Let's begin with the surface our binder covers: a patch of loops beside a few strands and a bit of helix, where aromatic and other nonpolar side chains mingle with polar groups. It belongs to an SCP-like extracellular protein from Methylococcaceae. Every structure and binding effect you'll meet here is computed, and none is measured.

Here is the target, possibly one domain of the protein: MKRILSMLIVYLGLAHYPVAADIGAPPDIRAAELERQIHQQINRVRQNHGLSQLDRDELLAAIARKHSSDMASFHFFNHTNLQGEGPVERAKNLGWNKKKQHDSNTWIIGPGENIFMNNLYDKVVTIKENGVAVKKEYVWKTQQEIAQSTVQGWMDSPPHRKNILSPNYDQQGIGVAISGHEIYVTEDMF

And here is our starting minibinder, 64 residues long: MDQKEFRETLEVFYQAFLKAAKEGDLEEFEKILNELKEFVEEVGGREPAKKFYETLKKFYEKMK

Co-folded model of the target and the binder:
Amino acid sequence: MKRILSMLIVYLGLAHYPVAADIGAPPDIRAAELERQIHQQINRVRQNHGLSQLDRDELLAAIARKHSSDMASFHFFNHTNLQGEGPVERAKNLGWNKKKQHDSNTWIIGPGENIFMNNLYDKVVTIKENGVAVKKEYVWKTQQEIAQSTVQGWMDSPPHRKNILSPNYDQQGIGVAISGHEIYVTEDMF
Amino acid sequence: MDQKEFRETLEVFYQAFLKAAKEGDLEEFEKILNELKEFVEEVGGREPAKKFYETLKKFYEKMK
């Protein structure tokens, strides 16, 4: 009877959308802990492929957090922000000034980047009545499941996997941000 | 639509928007906006797509 009472409270007390309150709350995400979990899982993947560990860099983490925050706040999903800046320009604007030689004729002057949009839920069922959504039921993920599915999502994508498995990187930063029931993740590597 | 296809579709819309905005092509921008509106309906109003549409619509209104 808790669910029936909760639906009645939402229906009678809220002047918002008719979608009923879910039966539970989303996970309480601890951003810094999630970032560390993602960092560690990337390093496990690299170790399993015979690659060196990536050191956490505080400036790369700040660059990554800024971008994740922008994607969450302005509701876009792209390496290029609303000012038209890609990862290299965004990094430079936050004080990144390192470069490294890639081959005899080329230099890397900014980070490589992976981005991901994950859900706080594993499943959602939208219940409709006469074509109108009347209820949503969520199966929430744990924070560890969010970390694991983020890294797996990158590894299942050839361009993102190439970044994670590049022998040319030795440091990274991870940044996360939440909007609604989505979580935006940025990995910057150098 | 699965989650990977959803993310990739948002990226495609965003890249088309950036190109149209860079070129100052208001007609193409309006076309992209209308297509994105249809996509929002196709995915049942999922929040990332809906809010992305609302953001782009605000930019379009400022531009015209």

The binder meets the target with its first and third helices. Each mutant is made from the best design so far, which I'll call the working design, and compared with it. Mutations are always in the binder.

Take F59Y. Its predicted effect on binding is a reduction. F59, in helix 3, rests against the target's L82, and the mutant has no reliably modelled pose. Tyrosine adds a hydroxyl, which may be awkward beside a nonpolar leucine.

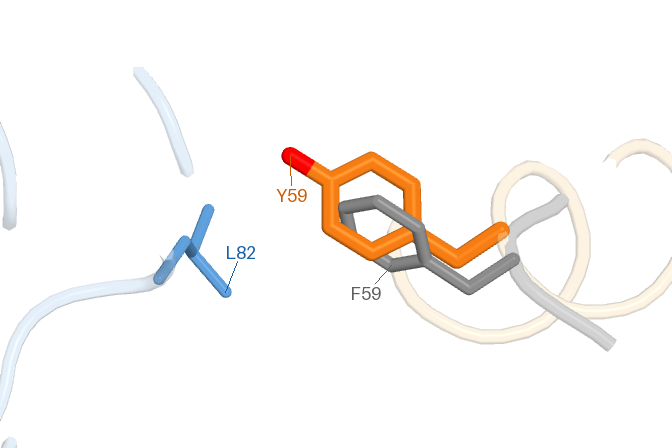
F59Y beside target L82, with the old side chain gray, the new one orange and the target blue. Dashes in these pictures mark polar contacts in a single prediction; the description keeps to bonds found in a majority of the models.

In the mutant combining R7E and F59A, the predicted interaction is greatly weakened. R7, in helix 1, lies against target F77, F116 and M117 and hydrogen-bonds to the M117 backbone. Glutamate is shorter and oppositely charged, while alanine removes the ring that meets L82. With no dependable pose, we can't divide the blame.

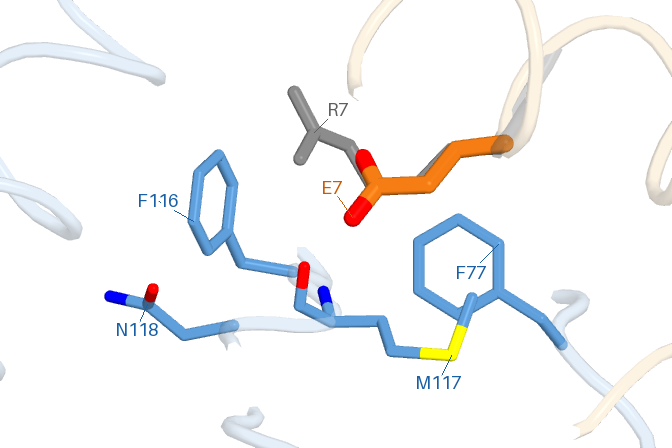
R7E laid onto the earlier pose, with target F77, F116, M117 and N118.

With P48T, binding is expected to be strongly disfavoured. This helix 3 proline sits against target strand residues M117 and E182. The mutant's placement is uncertain, but a branched, polar threonine may fit poorly where the compact ring sits.

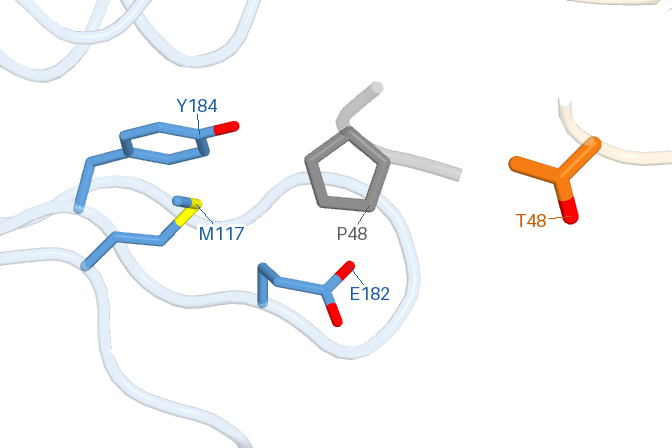
P48T laid onto the earlier pose, with target M117, E182 and Y184.

Q3R with T55F is one to drop, predicted to bind far worse. Q3, in helix 1, hydrogen-bonds to target N119, and T55, in helix 3, to the backbone of target F74. Both replacements are bulkier, and phenylalanine has no hydroxyl to offer. Either could be responsible, and no clear pose emerges.

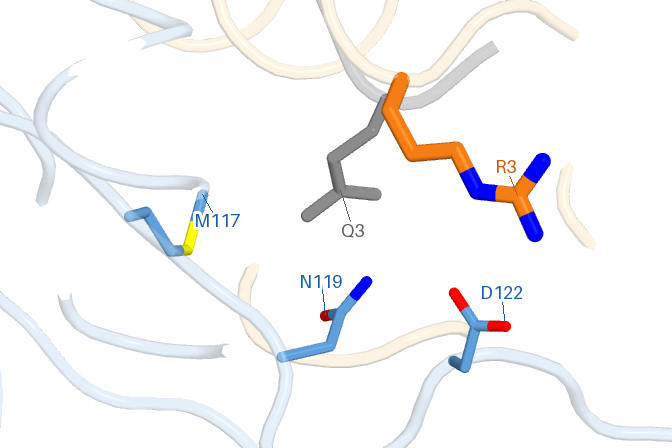
Q3R laid onto the earlier pose, with target M117, N119 and D122.

Now Y14F, whose computed effect is a large reduction in binding. Y14, in helix 1, nestles against target F76, N78, T80 and L82, and hydrogen-bonds to the backbone of T80, N81 and L82. The mutant can't be placed with confidence. Since only the hydroxyl is removed, I infer that its bonds help anchor the binder to this loop.

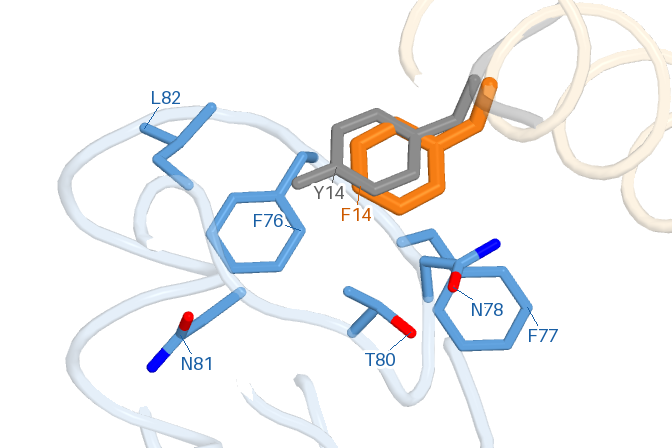
Y14F laid onto the earlier pose, with target F76, N78, T80, N81 and L82.

When Q3N comes with P48E, the modelled interaction is much weaker, and the pose is unresolved. Asparagine may fall short of target N119, and glutamate would replace proline's packing with a negative charge near target E182. Both explanations are plausible, and this pair doesn't separate them.

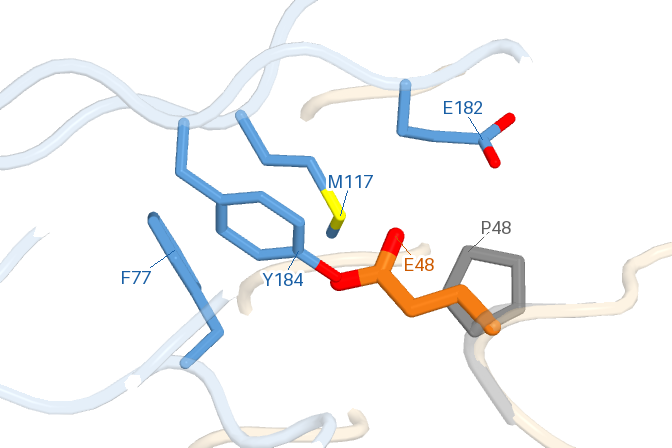
P48E laid onto the earlier pose, with target F77, M117, E182 and Y184.

With Y14L and F59Y, binding is predicted to be heavily disfavoured. Leucine lacks both the ring and the hydroxyl that Y14 presents to the target loop, and F59Y, beside target L82, already fares worse alone. There is no trustworthy pose, though the result fits a need for tyrosine at 14.

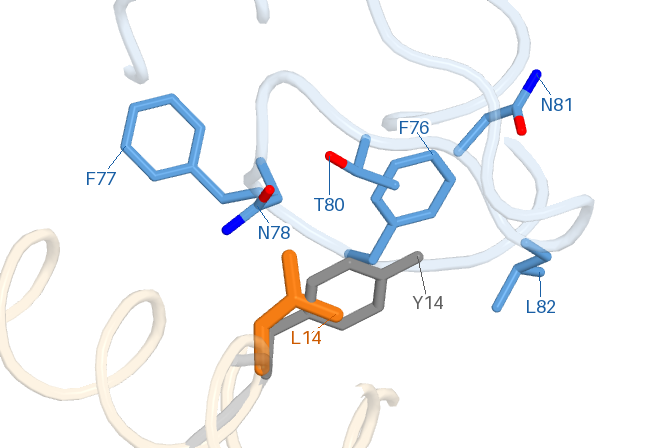
Y14L laid onto the earlier pose, with target F76, N78, T80, N81 and L82.

E47Y we discard, as its predicted binding is far worse. E47, in helix 3, only grazes target E182, and the tyrosine mutant has no convincing placement. The contacts don't explain so large a loss.

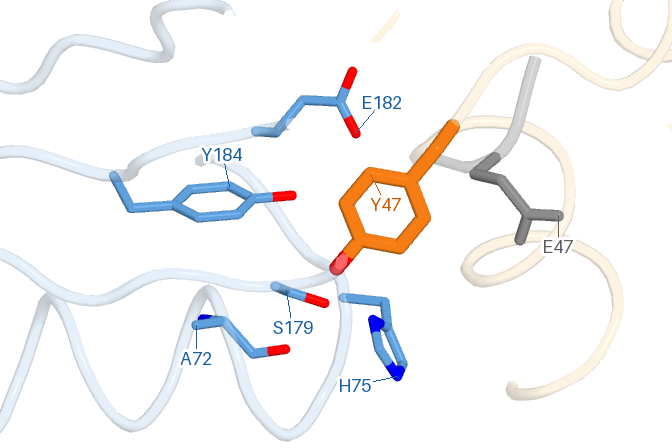
E47Y laid onto the earlier pose, with target A72, H75, S179, E182 and Y184.

The expected effect of K51N is a steep fall in binding. K51, in helix 3, leans on target H75. Lysine's long carbon chain can lie along a ring, and asparagine may be too short for that, although the new pose is too uncertain to tell.

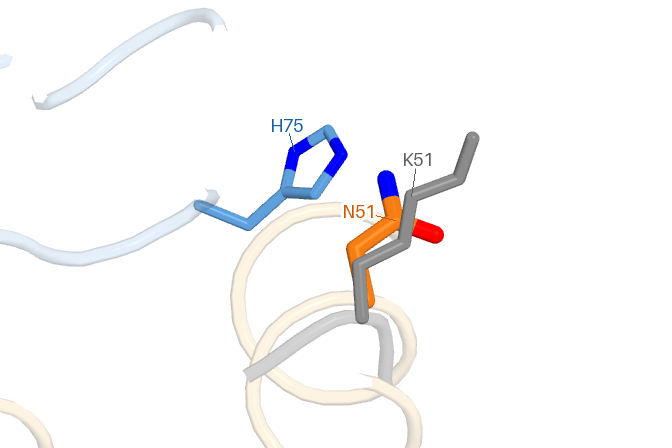
K51N beside target H75.

In the F59I mutant, the predicted interaction is strengthened, and this becomes our working design. Isoleucine only brushes target L82, where phenylalanine packs against it, but the binder shifts and its own F17, in helix 1, now meets that leucine. Perhaps a smaller, still nonpolar side chain lets the helices settle better around L82, which the larger tyrosine would not.

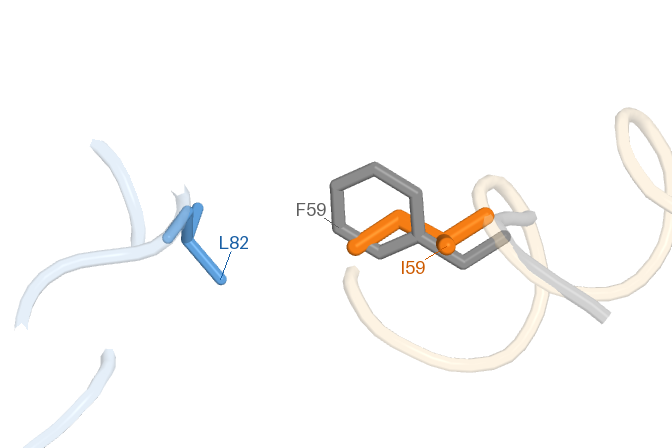
F59I beside target L82.

With E11D added, binding is expected to be sharply disfavoured. E11, in helix 1, rests on target F77, and the mutant lacks a reliable pose. Aspartate keeps the charge but is one carbon shorter and less comfortable in a helix, so reach or helix stability may be the issue.

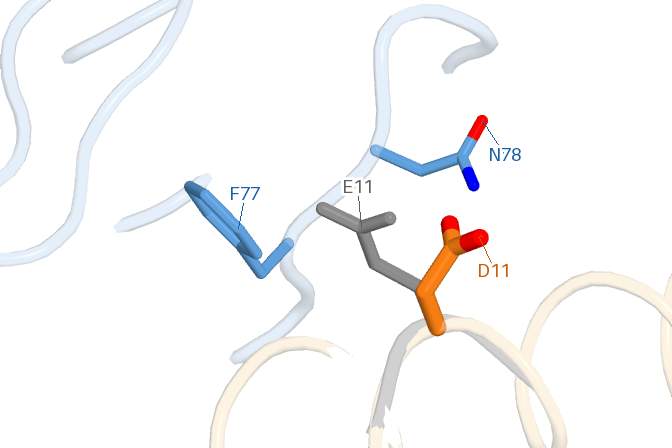
E11D laid onto the earlier pose, with target F77 and N78.

The F52G mutant is a drop, with weaker predicted binding. F52, in helix 3, presses against target H75 and F76, whereas glycine scarcely reaches H75. Binder R46 gains a hydrogen bond to target N119, but binder E11 and F17 lose their packing on F77 and L82, respectively. The lost packing probably outweighs the new bond.

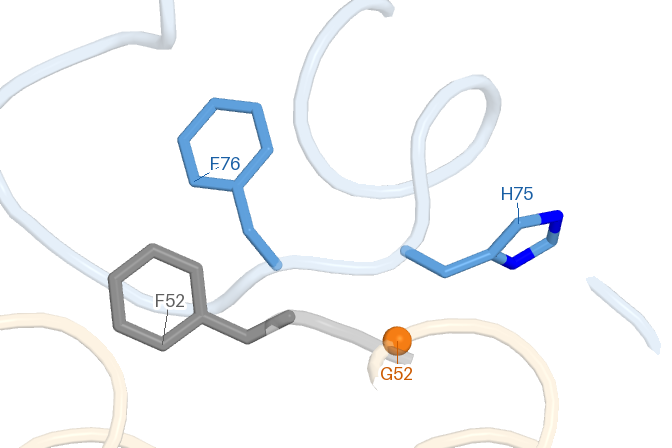
F52G beside target H75 and F76.

For Q3H with K51H, the computed effect is a large reduction in binding. The binder adopts a different pose: H3 has no lasting contact to replace the bond to target N119, and residue 51 leaves target H75 for Q83 and G84. Either mutation might drive that rearrangement.

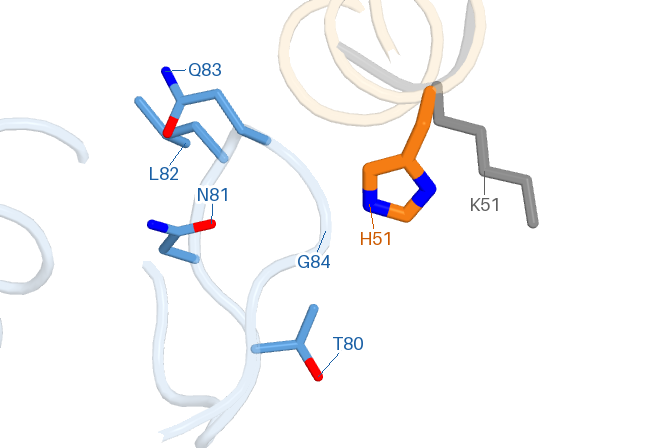
K51H, with the old binder laid onto the new pose, near target L82, Q83 and G84.

In the mutant pairing A21K with F52G, the modelled interaction is stronger, and both join F59I in the working design. A21, in helix 1, has no steady hold on the target, but lysine reaches out and hydrogen-bonds to the backbone of target L82. G52 again just skims target H75. Binder I59 now packs against L82, while binder E11 loses its packing on F77. Because F52G alone fares worse on the same background, the credit appears to belong to A21K, plausibly through that new bond.

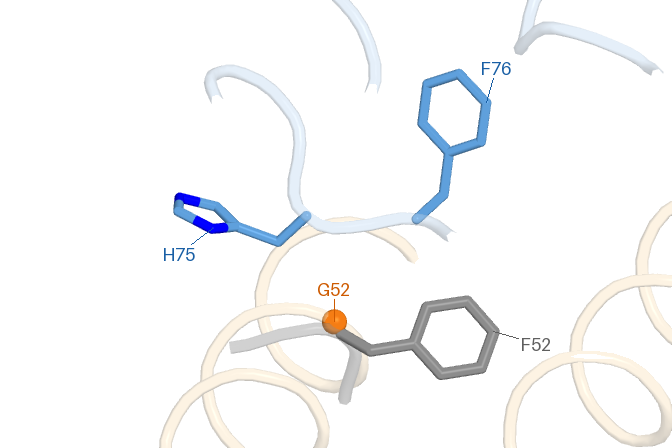
F52G with target residues H75 and F76.

With Q3N and E11N, binding is predicted to be strongly disfavoured. Residue 3 loses its hydrogen bonds to target N119 and the M117 backbone. Residue 11 trades faint contact with target F77 and N78 for faint contact with F76 and F77. The pose shifts: binder F6 moves from M117 to H75, and binder R7 leaves F77 and F116 for H75 and a salt bridge with E182. Those contacts apparently don't compensate, and neither mutation is tested alone.

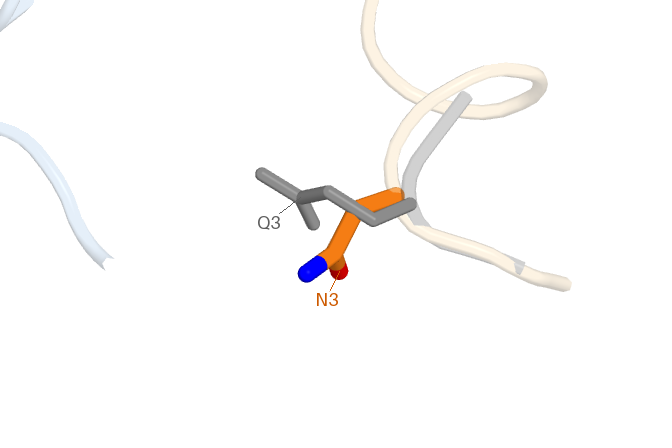
Q3N, with the old binder laid onto the new pose and no target residue close enough to draw.

So our best design carries A21K, F52G and F59I. Its interface is confidently modelled, and it is predicted to bind far better than the start.

Here is its sequence: MDQKEFRETLEVFYQAFLKAKKEGDLEEFEKILNELKEFVEEVGGREPAKKGYETLKKIYEKMK

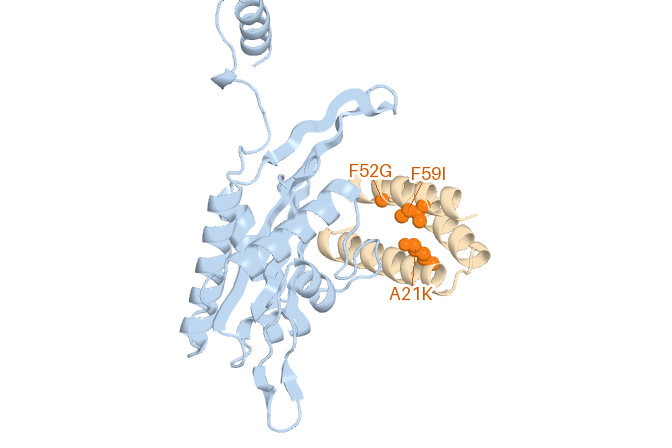
The final complex, with the target pale blue, the binder pale orange and the changes A21K, F52G and F59I as orange spheres.

What does this target want from a binder? Along its loop from T80 to L82, the predictions favour hydrogen bonds to the backbone, from tyrosine at binder position 14 and lysine at 21. Around them they favour nonpolar packing, with binder F17 and I59 on L82 and binder L18 on T80, while binder Q15 bonds to N78. Near target M117, they favour glutamine at 3, arginine at 7 and compact proline at 48, accompanied by binder F6. Binder K51 and T55 hold target H75 and the F74 backbone. Remember that positions 3, 7 and 55 change only in pairs, and that 6, 15, 17 and 18 are never varied.

The predictions argue against removing the hydroxyl at 14 or adding one at 59, against the shorter aspartate at 11 or asparagine at 51, and against tyrosine at 47 or glycine at 52 on its own. Above all, they favour side chains that reach the loop's backbone while nonpolar neighbours close around target L82.